Nanobody designs against a bacterial toxin

Target, a bacterial toxin or one domain of it: MSRADFTVVLSELAALDLADILQYTLEQWGERQMNLYAAKLNRGVRQLAANPQLGKPREDWFPGCRCFPVEHHLALYAVVEHEVRIARFFHERVDVPRHLP

Starting nanobody, numbered sequentially: DVQLVESGGGLVQPGGSLRLSCAASGRPLRLFAVGWFRQAPGKAREFVVAIDQNGNTKDAVSLEGRFTISRDNAKNTVYLQINSLRPEDTAVYYCASLVLWFVDSVGNERQYNYWGQGTLVTVSS

Backbone model:
Amino acid sequence: MSRADFTVVLSELAALDLADILQYTLEQWGERQMNLYAAKLNRGVRQLAANPQLGKPREDWFPGCRCFPVEHHLALYAVVEHEVRIARFFHERVDVPRHLP
Amino acid sequence: DVQLVESGGGLVQPGGSLRLSCAASGRPLRLFAVGWFRQAPGKAREFVVAIDQNGNTKDAVSLEGRFTISRDNAKNTVYLQINSLRPEDTAVYYCASLVLWFVDSVGNERQYNYWGQGTLVTVSS
Repeated sequence: MSRADFTVVLSELAALDLADILQYTLEQWGERQMNLYAAKLNRGVRQLAANPQLGKPREDWFPGCRCFPVEHHLALYAVVEHEVRIARFFHERVDVPRHLP
Repeated sequence: DVQLVESGGGLVQPGGSLRLSCAASGRPLRLFAVGWFRQAPGKAREFVVAIDQNGNTKDAVSLEGRFTISRDNAKNTVYLQINSLRPEDTAVYYCASLVLWFVDSVGNERQYNYWGQGTLVTVSS
């Protein structure tokens, strides 16, 4: 097992974002498409666990923020100790500052 | 958002069996992987077993396969079958859910975003 892999932790809001994304996909395209999209999202998040520096810094959004495109969504996260703390998942076309506190 | 409620706990004799239920409401359970954890008096909460959205399972090696998880998405429920109960199985049992499953970290309770309130299992002579 690689020591470089970081632990991924989802905020409450990020978990809700993911549940919304998968529920929408289920309702629009069925269970097979939901499972396929979930697998793609999981692969993208695993890339962050292996290399947290992949995301671009966005300190203007919140302190320590990085963003990384995953499929049609954008993961907003920060790296703290040995953890990738995902704050949100937004659709790629969302104007992020309008959806942050 | 998703609410989880455990049931089925109680007092049982050593060697007995018990089936716990984790009923979900608010969202379809098929969106989630589900894990069971337990906390014995005076001990840290520990991982028992988990099942992903596709039915793949991972269990804690120390439990010797006595704990079997299953899911029934039509009933929005996950089950934990506990066989050959021993006094050391006495604990509060919790179900928890998460959206993304990582096999090498599924036993880490920090991965789970939604938790039930727990159900007490007491094994006594």

None of these binders has been made or tested; all structures and binding effects are predictions.

The first mutant is R30S+S105Q. In the starting binder, R30 in CDR1 lies against target L26 and forms a salt bridge with E31, while S105 in CDR3 has no stable contact. The calculation favors the pair, which becomes the baseline. S30 only grazes the target, but Q105 hydrogen-bonds to the backbone of target F6 and V8, and binder N73 gains a hydrogen bond to E31. The longer reach of glutamine may account for the gain.

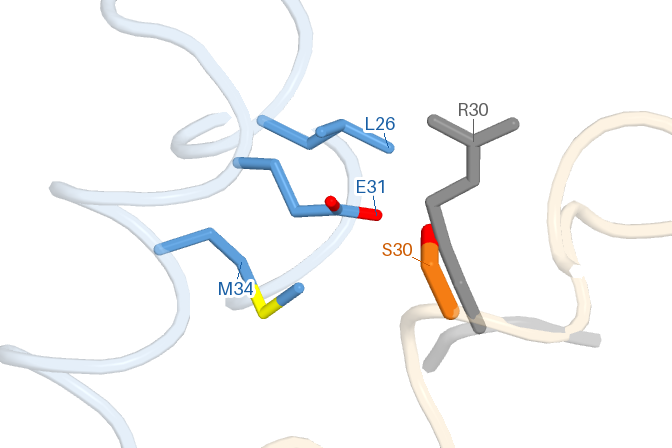
R30S near target L26, E31 and M34, with the old side chain gray, the new one orange and target residues blue. Throughout, dashed lines are the polar contacts of just the one model drawn; the text counts only contacts that most of the models share.

S30R+W101Y replaces the lightly touching serine and a CDR3 tryptophan whose backbone hydrogen-bonds to target N42. It scores level with the baseline and is not kept. R30 recovers its salt bridge, but the N73 bond to E31 disappears, possibly an even trade. Y101 keeps the N42 bond, which needs no particular side chain.

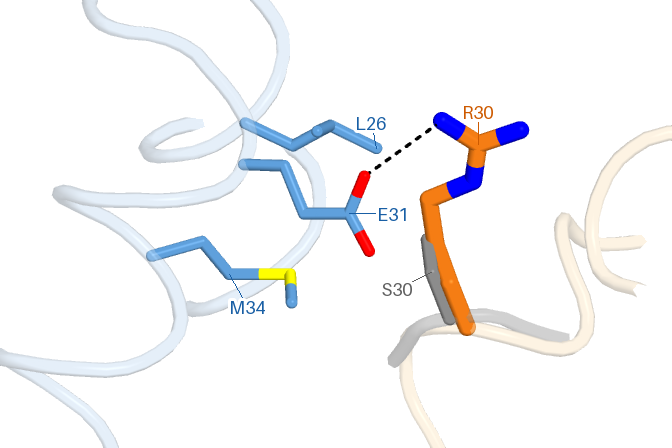
S30R with target L26, E31 and M34.

S30R+F32Y pairs the same reversion with a change to CDR1's F32, which rests on target A19. Predicted binding is about the same, so the baseline stays. The salt bridge returns, while Y32 only brushes A19 and binder D1 and L31 lose contact with target L16 and L26, respectively. These effects may cancel.

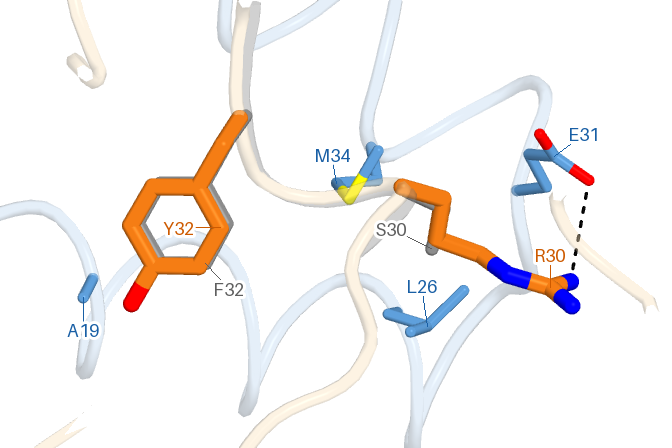
S30R+F32Y with target A19, L26, E31 and M34.

L31I+F32N alters neighboring CDR1 residues: L31 sits against target L22, Q23, L26 and M34, and F32 against A19. The mutant is expected to reduce affinity and is dropped. I31 reaches A19 but leaves L26, and N32 has no lasting contact. Poorer coverage of this largely nonpolar helical surface is a likely cause, though either substitution could be responsible.

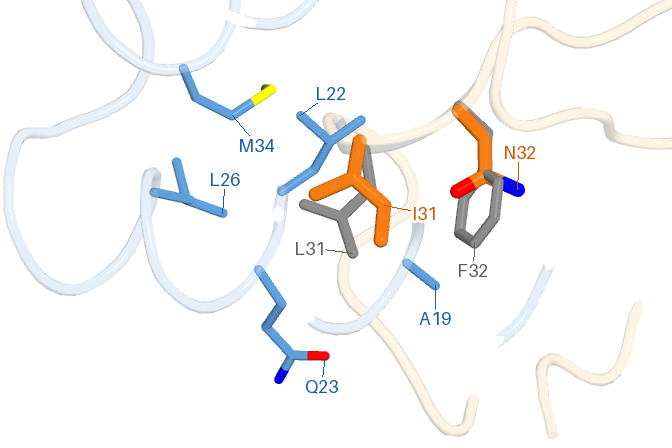
L31I+F32N with target A19, L22, Q23, L26 and M34.

L31Y+N108H changes the same leucine and a CDR3 asparagine that skims target T7. The calculation strongly disfavors it. H108 remains peripheral, while Y31 keeps the leucine's partners, adds A19 and hydrogen-bonds to Q23. However, binder F32 loses target A19 and binder L100 loses target L10, suggesting that the bulky ring disturbs the surrounding fit.

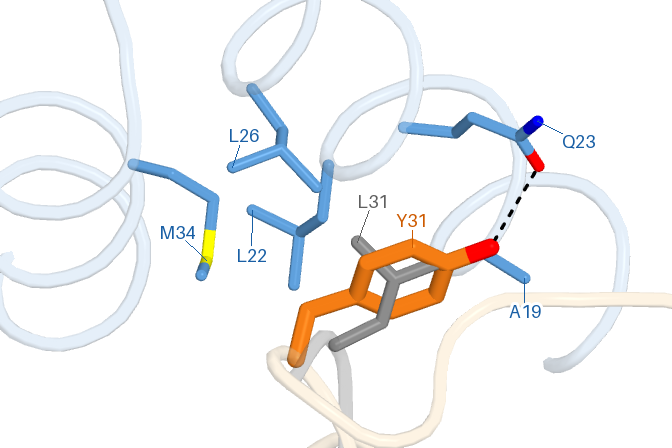
L31Y with target A19, L22, Q23, L26 and M34.

R27A shortens a CDR1 arginine that lies along target A19, forms a salt bridge with D20 and hydrogen-bonds to Q23. This is predicted to impair binding severely. Alanine makes no persistent contact, presumably because it cannot reach the helix. Since nothing else is substituted, the loss belongs to position 27.

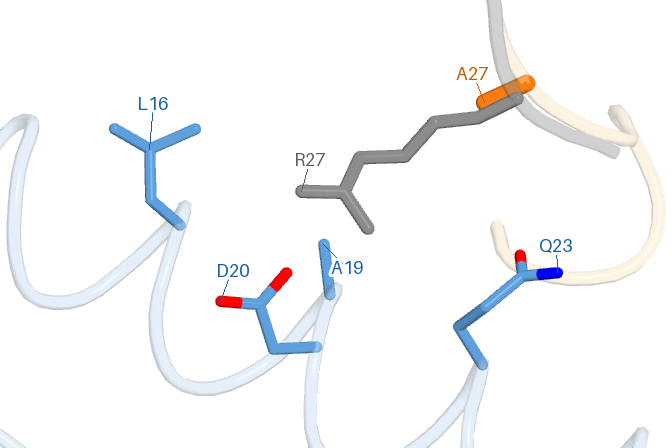
R27A with target L16, A19, D20 and Q23.

R27V+N54Y replaces that arginine and CDR2's N54, which touches and hydrogen-bonds to target N35. It scores far below the baseline. Y54 stays on N35, bonding to its backbone, but V27 is out of contact, and binder D1, P28 and L31 each lose some packing. As with alanine, insufficient reach at 27 probably explains much of the drop.

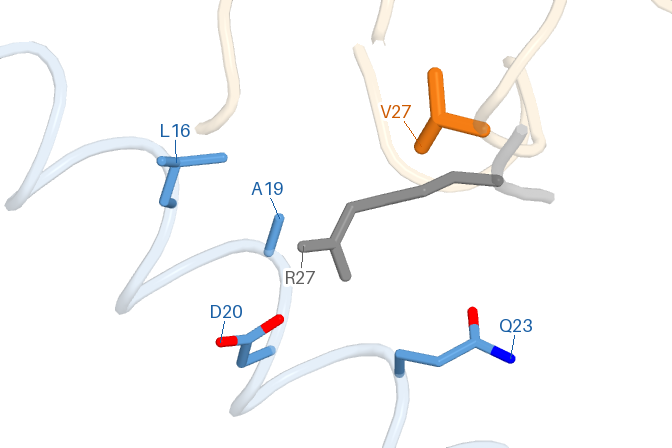
R27V with target L16, A19, D20 and Q23.

R110K exchanges a CDR3 arginine that forms a salt bridge with target E83 and lies near the like-charged R85. No clear change in affinity is expected, and R110 is retained. Lysine preserves the bridge and leans on target V9, so either positive side chain appears adequate.

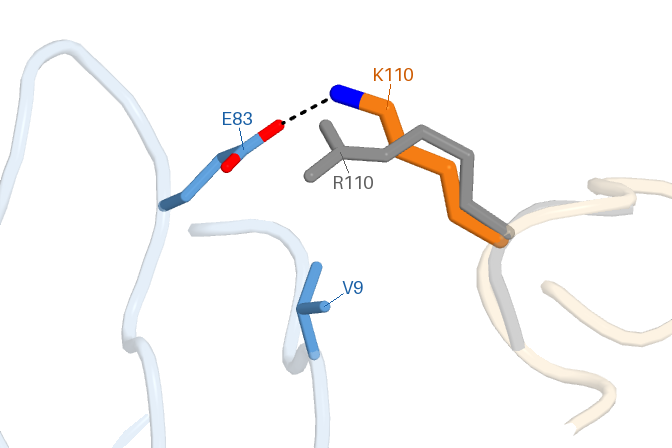
R110K with target V9 and E83.

Q111V removes a CDR3 glutamine that hydrogen-bonds to the backbone of target V8. It is predicted to improve binding and becomes the new baseline. Valine makes only glancing contact with target T7 and V8, while binder R110 now also packs against E83. The contacts do not readily explain the gain, although a β-branched residue might steady the loop beside the target strand.

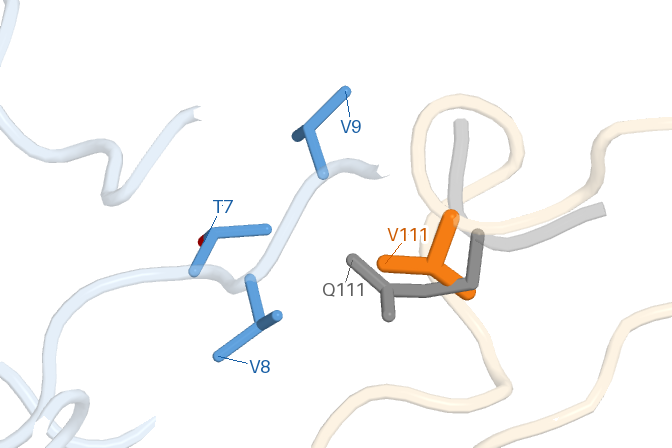
Q111V with target T7, V8 and V9.

P28G takes out a CDR1 proline that rests against target Q23 and L26. The calculation shows no real preference, and proline stays. Glycine has no stable contact, binder L31 leaves L26, and binder R27 and N54 lose hydrogen bonds to Q23 and N35. Why these losses cost so little is unclear.

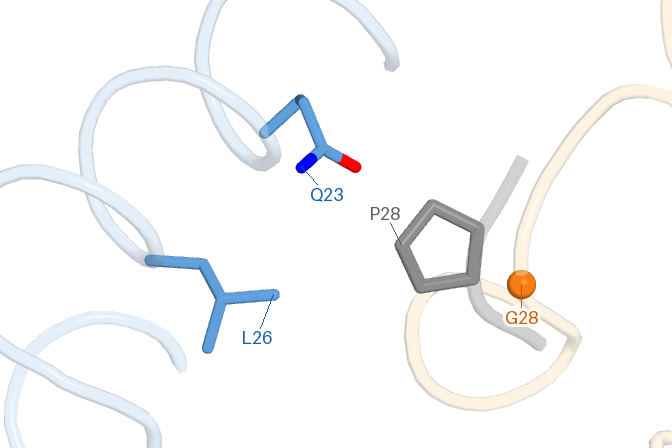
P28G with target Q23 and L26.

S30R+D52S combines the reversion at the grazing S30 with a change to a CDR2 aspartate that has no regular target partner. It scores about even and is set aside. R30 again meets target L26 and E31, while S52 stays clear. With restored arginine repeatedly making no difference, S105Q is the likelier source of the first mutant's gain.

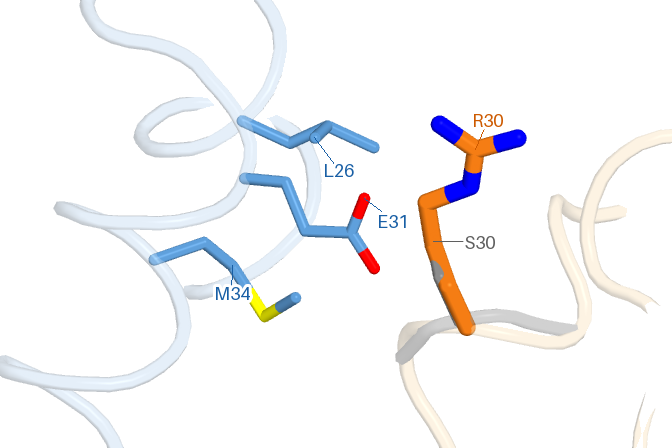
S30R with target L26, E31 and M34.

R27K+L100Y changes the arginine on target A19, D20 and Q23, along with a CDR3 leucine nestled among target L10, L18, N42 and V45. The pair is disfavored by the calculation. Lysine keeps most of the arginine's interactions, losing the bond to the A19 backbone, whereas Y100 touches only V8 and L10. A ring too large for the leucine's site is the more plausible cause, though it is not tested alone.

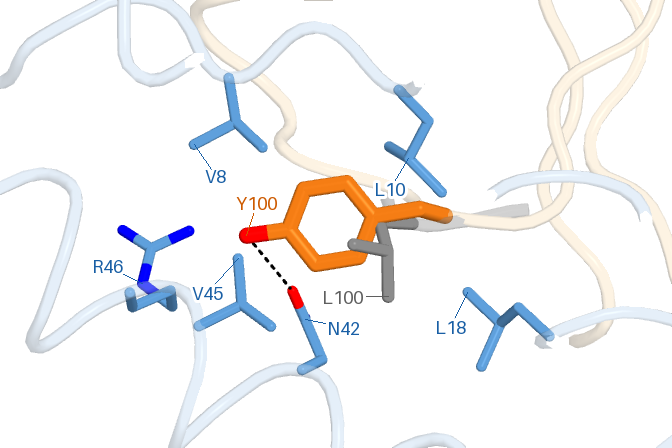
L100Y with target V8, L10, L18, N42, V45 and R46.

L100A+Y114L alters that leucine and a CDR3 tyrosine lying on target A15. A large reduction in affinity is expected. A100 scarcely reaches L18, L114 is out of contact, and binder R27 loses its bond to the A19 backbone. Both substitutions remove nonpolar contact, and both may contribute.

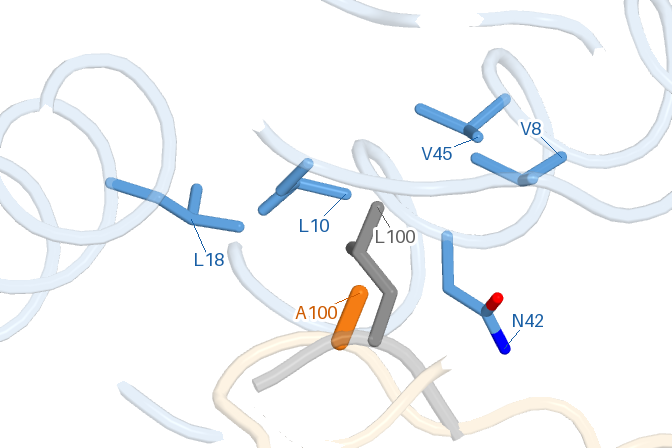
L100A with target V8, L10, L18, N42 and V45.

R27D+V111L reverses the charge facing target D20 and enlarges the valine that brushes T7 and V8. The mutant scores far below the baseline. The nanobody is modelled in a different pose, with D27 out of contact and L111 on target L18 and A19. Aspartate is short and would be repelled by D20, which may help dislodge the original arrangement.

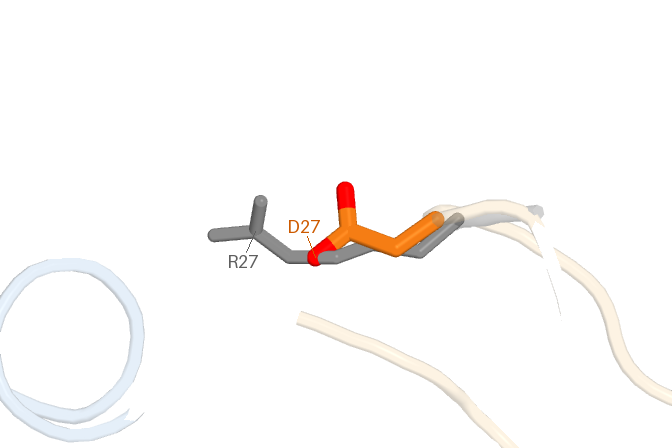
R27D, with the old binder laid onto the new pose and no target residue close enough to draw.

P28Y+N113L replaces the proline on target Q23 and L26 and a CDR3 asparagine that touches A15 and hydrogen-bonds to the L10 backbone. It is predicted to impair binding greatly. Y28 keeps the proline's partners, while L113 contacts target E12 and A15 but cannot supply the hydrogen bond. Binder R27 and R110 also lose some contact. The missing bond is a reasonable suspect, though the tyrosine may share the blame.

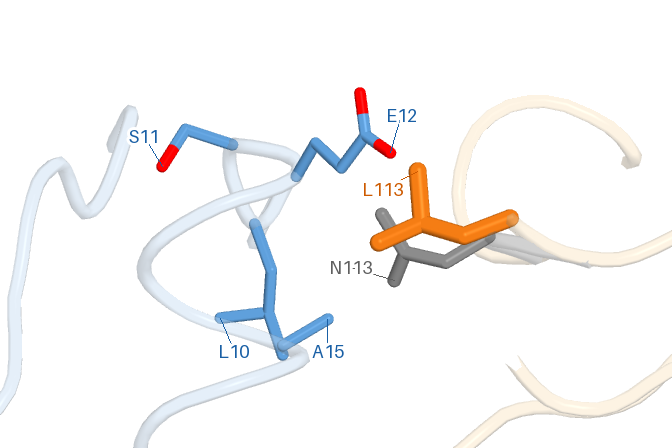
N113L with target L10, S11, E12 and A15.

Q53R+V99L changes a CDR2 glutamine at the fringe of target N35 and a CDR3 valine that touches L18. The pair is expected to enhance affinity and is adopted as the baseline. R53 lies against target A38, and L99 spreads across L10, A15, L18 and A19. Leucine probably fills this hydrophobic patch more completely, but the two contributions cannot be separated.

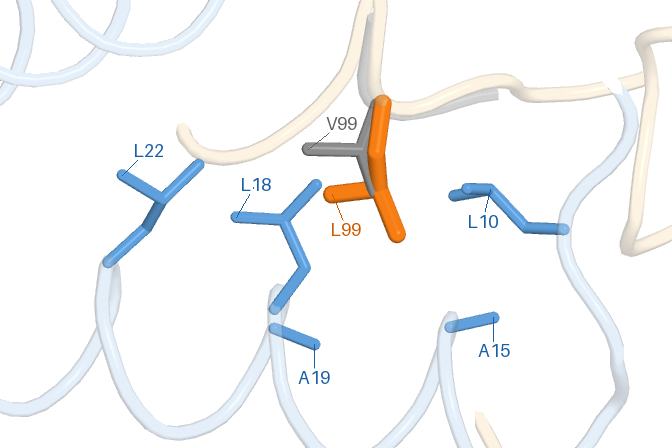
V99L with target L10, A15, L18, A19 and L22.

F102L+N108R substitutes a CDR3 phenylalanine that covers target V8, N42, V45 and R46, and the asparagine that skims T7. Predicted binding hardly moves, and neither change is kept. L102 holds only V8 and R46, binder L100 leaves N42, and binder D104 moves away from both D5 and R46. A new hydrogen bond from R108 to T7 may offset the lost packing.

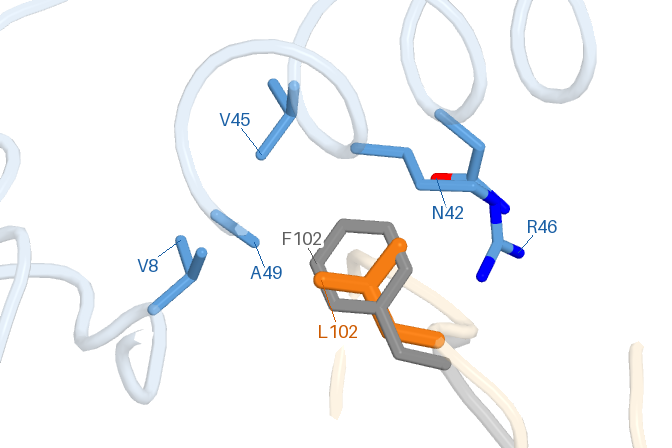
F102L with target V8, N42, V45, R46 and A49.

L100V trims the leucine among target L10, L18, N42 and V45. It scores on a par with the baseline, which stands. Valine retains only the L10 contact. The site apparently tolerates a somewhat smaller aliphatic residue, perhaps because binder L99 now covers part of the same surface.

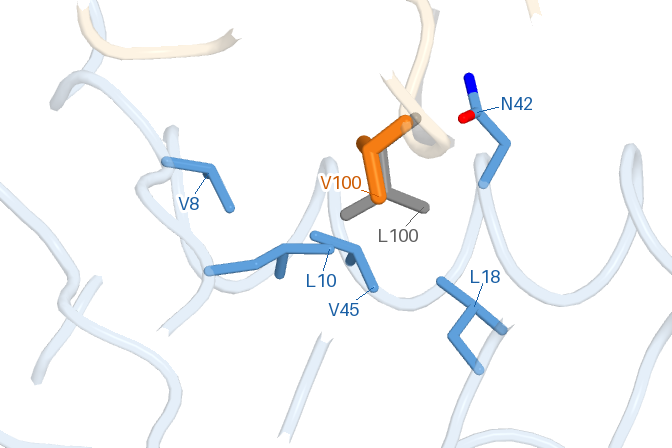
L100V with target V8, L10, L18, N42 and V45.

R27M+D104E replaces the arginine on target A19, D20 and Q23, and a CDR3 aspartate that forms a salt bridge with R46 near the like-charged D5. The calculation neither favors nor disfavors it, leaving the baseline in place. E104 behaves like the aspartate. M27 gives up the salt bridge and hydrogen bonds but still lies along A19 and Q23, suggesting that length matters more here than positive charge.

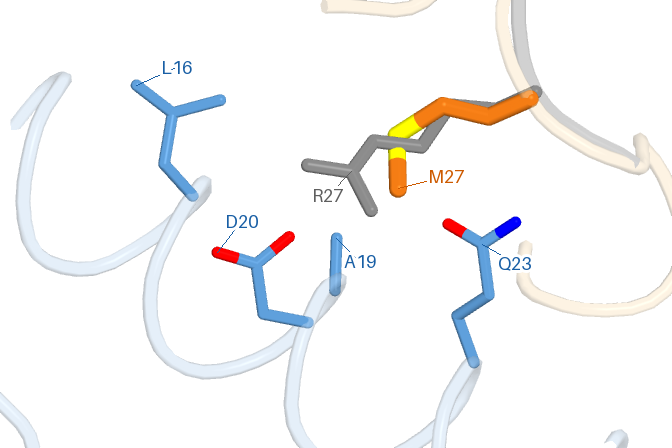
R27M with target L16, A19, D20 and Q23.

The best design is the starting nanobody with R30S+Q53R+V99L+S105Q+Q111V. It scores far above the start, and its interface is predicted with confidence.

Final sequence: DVQLVESGGGLVQPGGSLRLSCAASGRPLSLFAVGWFRQAPGKAREFVVAIDRNGNTKDAVSLEGRFTISRDNAKNTVYLQINSLRPEDTAVYYCASLLLWFVDQVGNERVYNYWGQGTLVTVSS

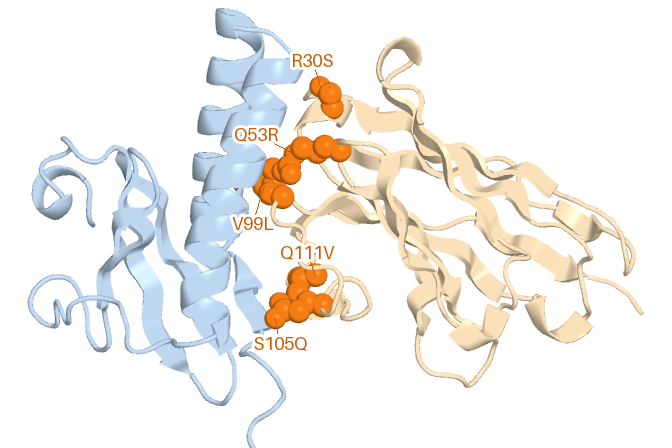
The final complex, with the target pale blue, the binder pale orange and side chains that differ from the start as orange spheres.

Against this target, the predictions favor nonpolar coverage of the helices combined with hydrogen bonds to the backbone from F6 to L10. In the binder's CDR1, position 27 needs a long side chain, such as arginine or methionine, that reaches target A19 and Q23. Leucine suits position 31, beside target L22, L26 and M34, while position 30 accepts serine or arginine.

In CDR3, the favored arrangement has leucine at 99 and leucine or valine at 100 by target L10 and L18, a hydrophobic residue at 102 by target V8, and tyrosine at 114 on target A15. Binder Q105 and N113 supply the backbone hydrogen bonds, valine is preferred to glutamine at 111, and arginine or lysine at 110 pairs with target E83.

The clearest thing to avoid is a short side chain at binder position 27. Tyrosine at 31 or 100, alanine at 100, and loss of F32's ring, N113 or Y114 also accompany poorer predicted binding, although each is seen only alongside another substitution.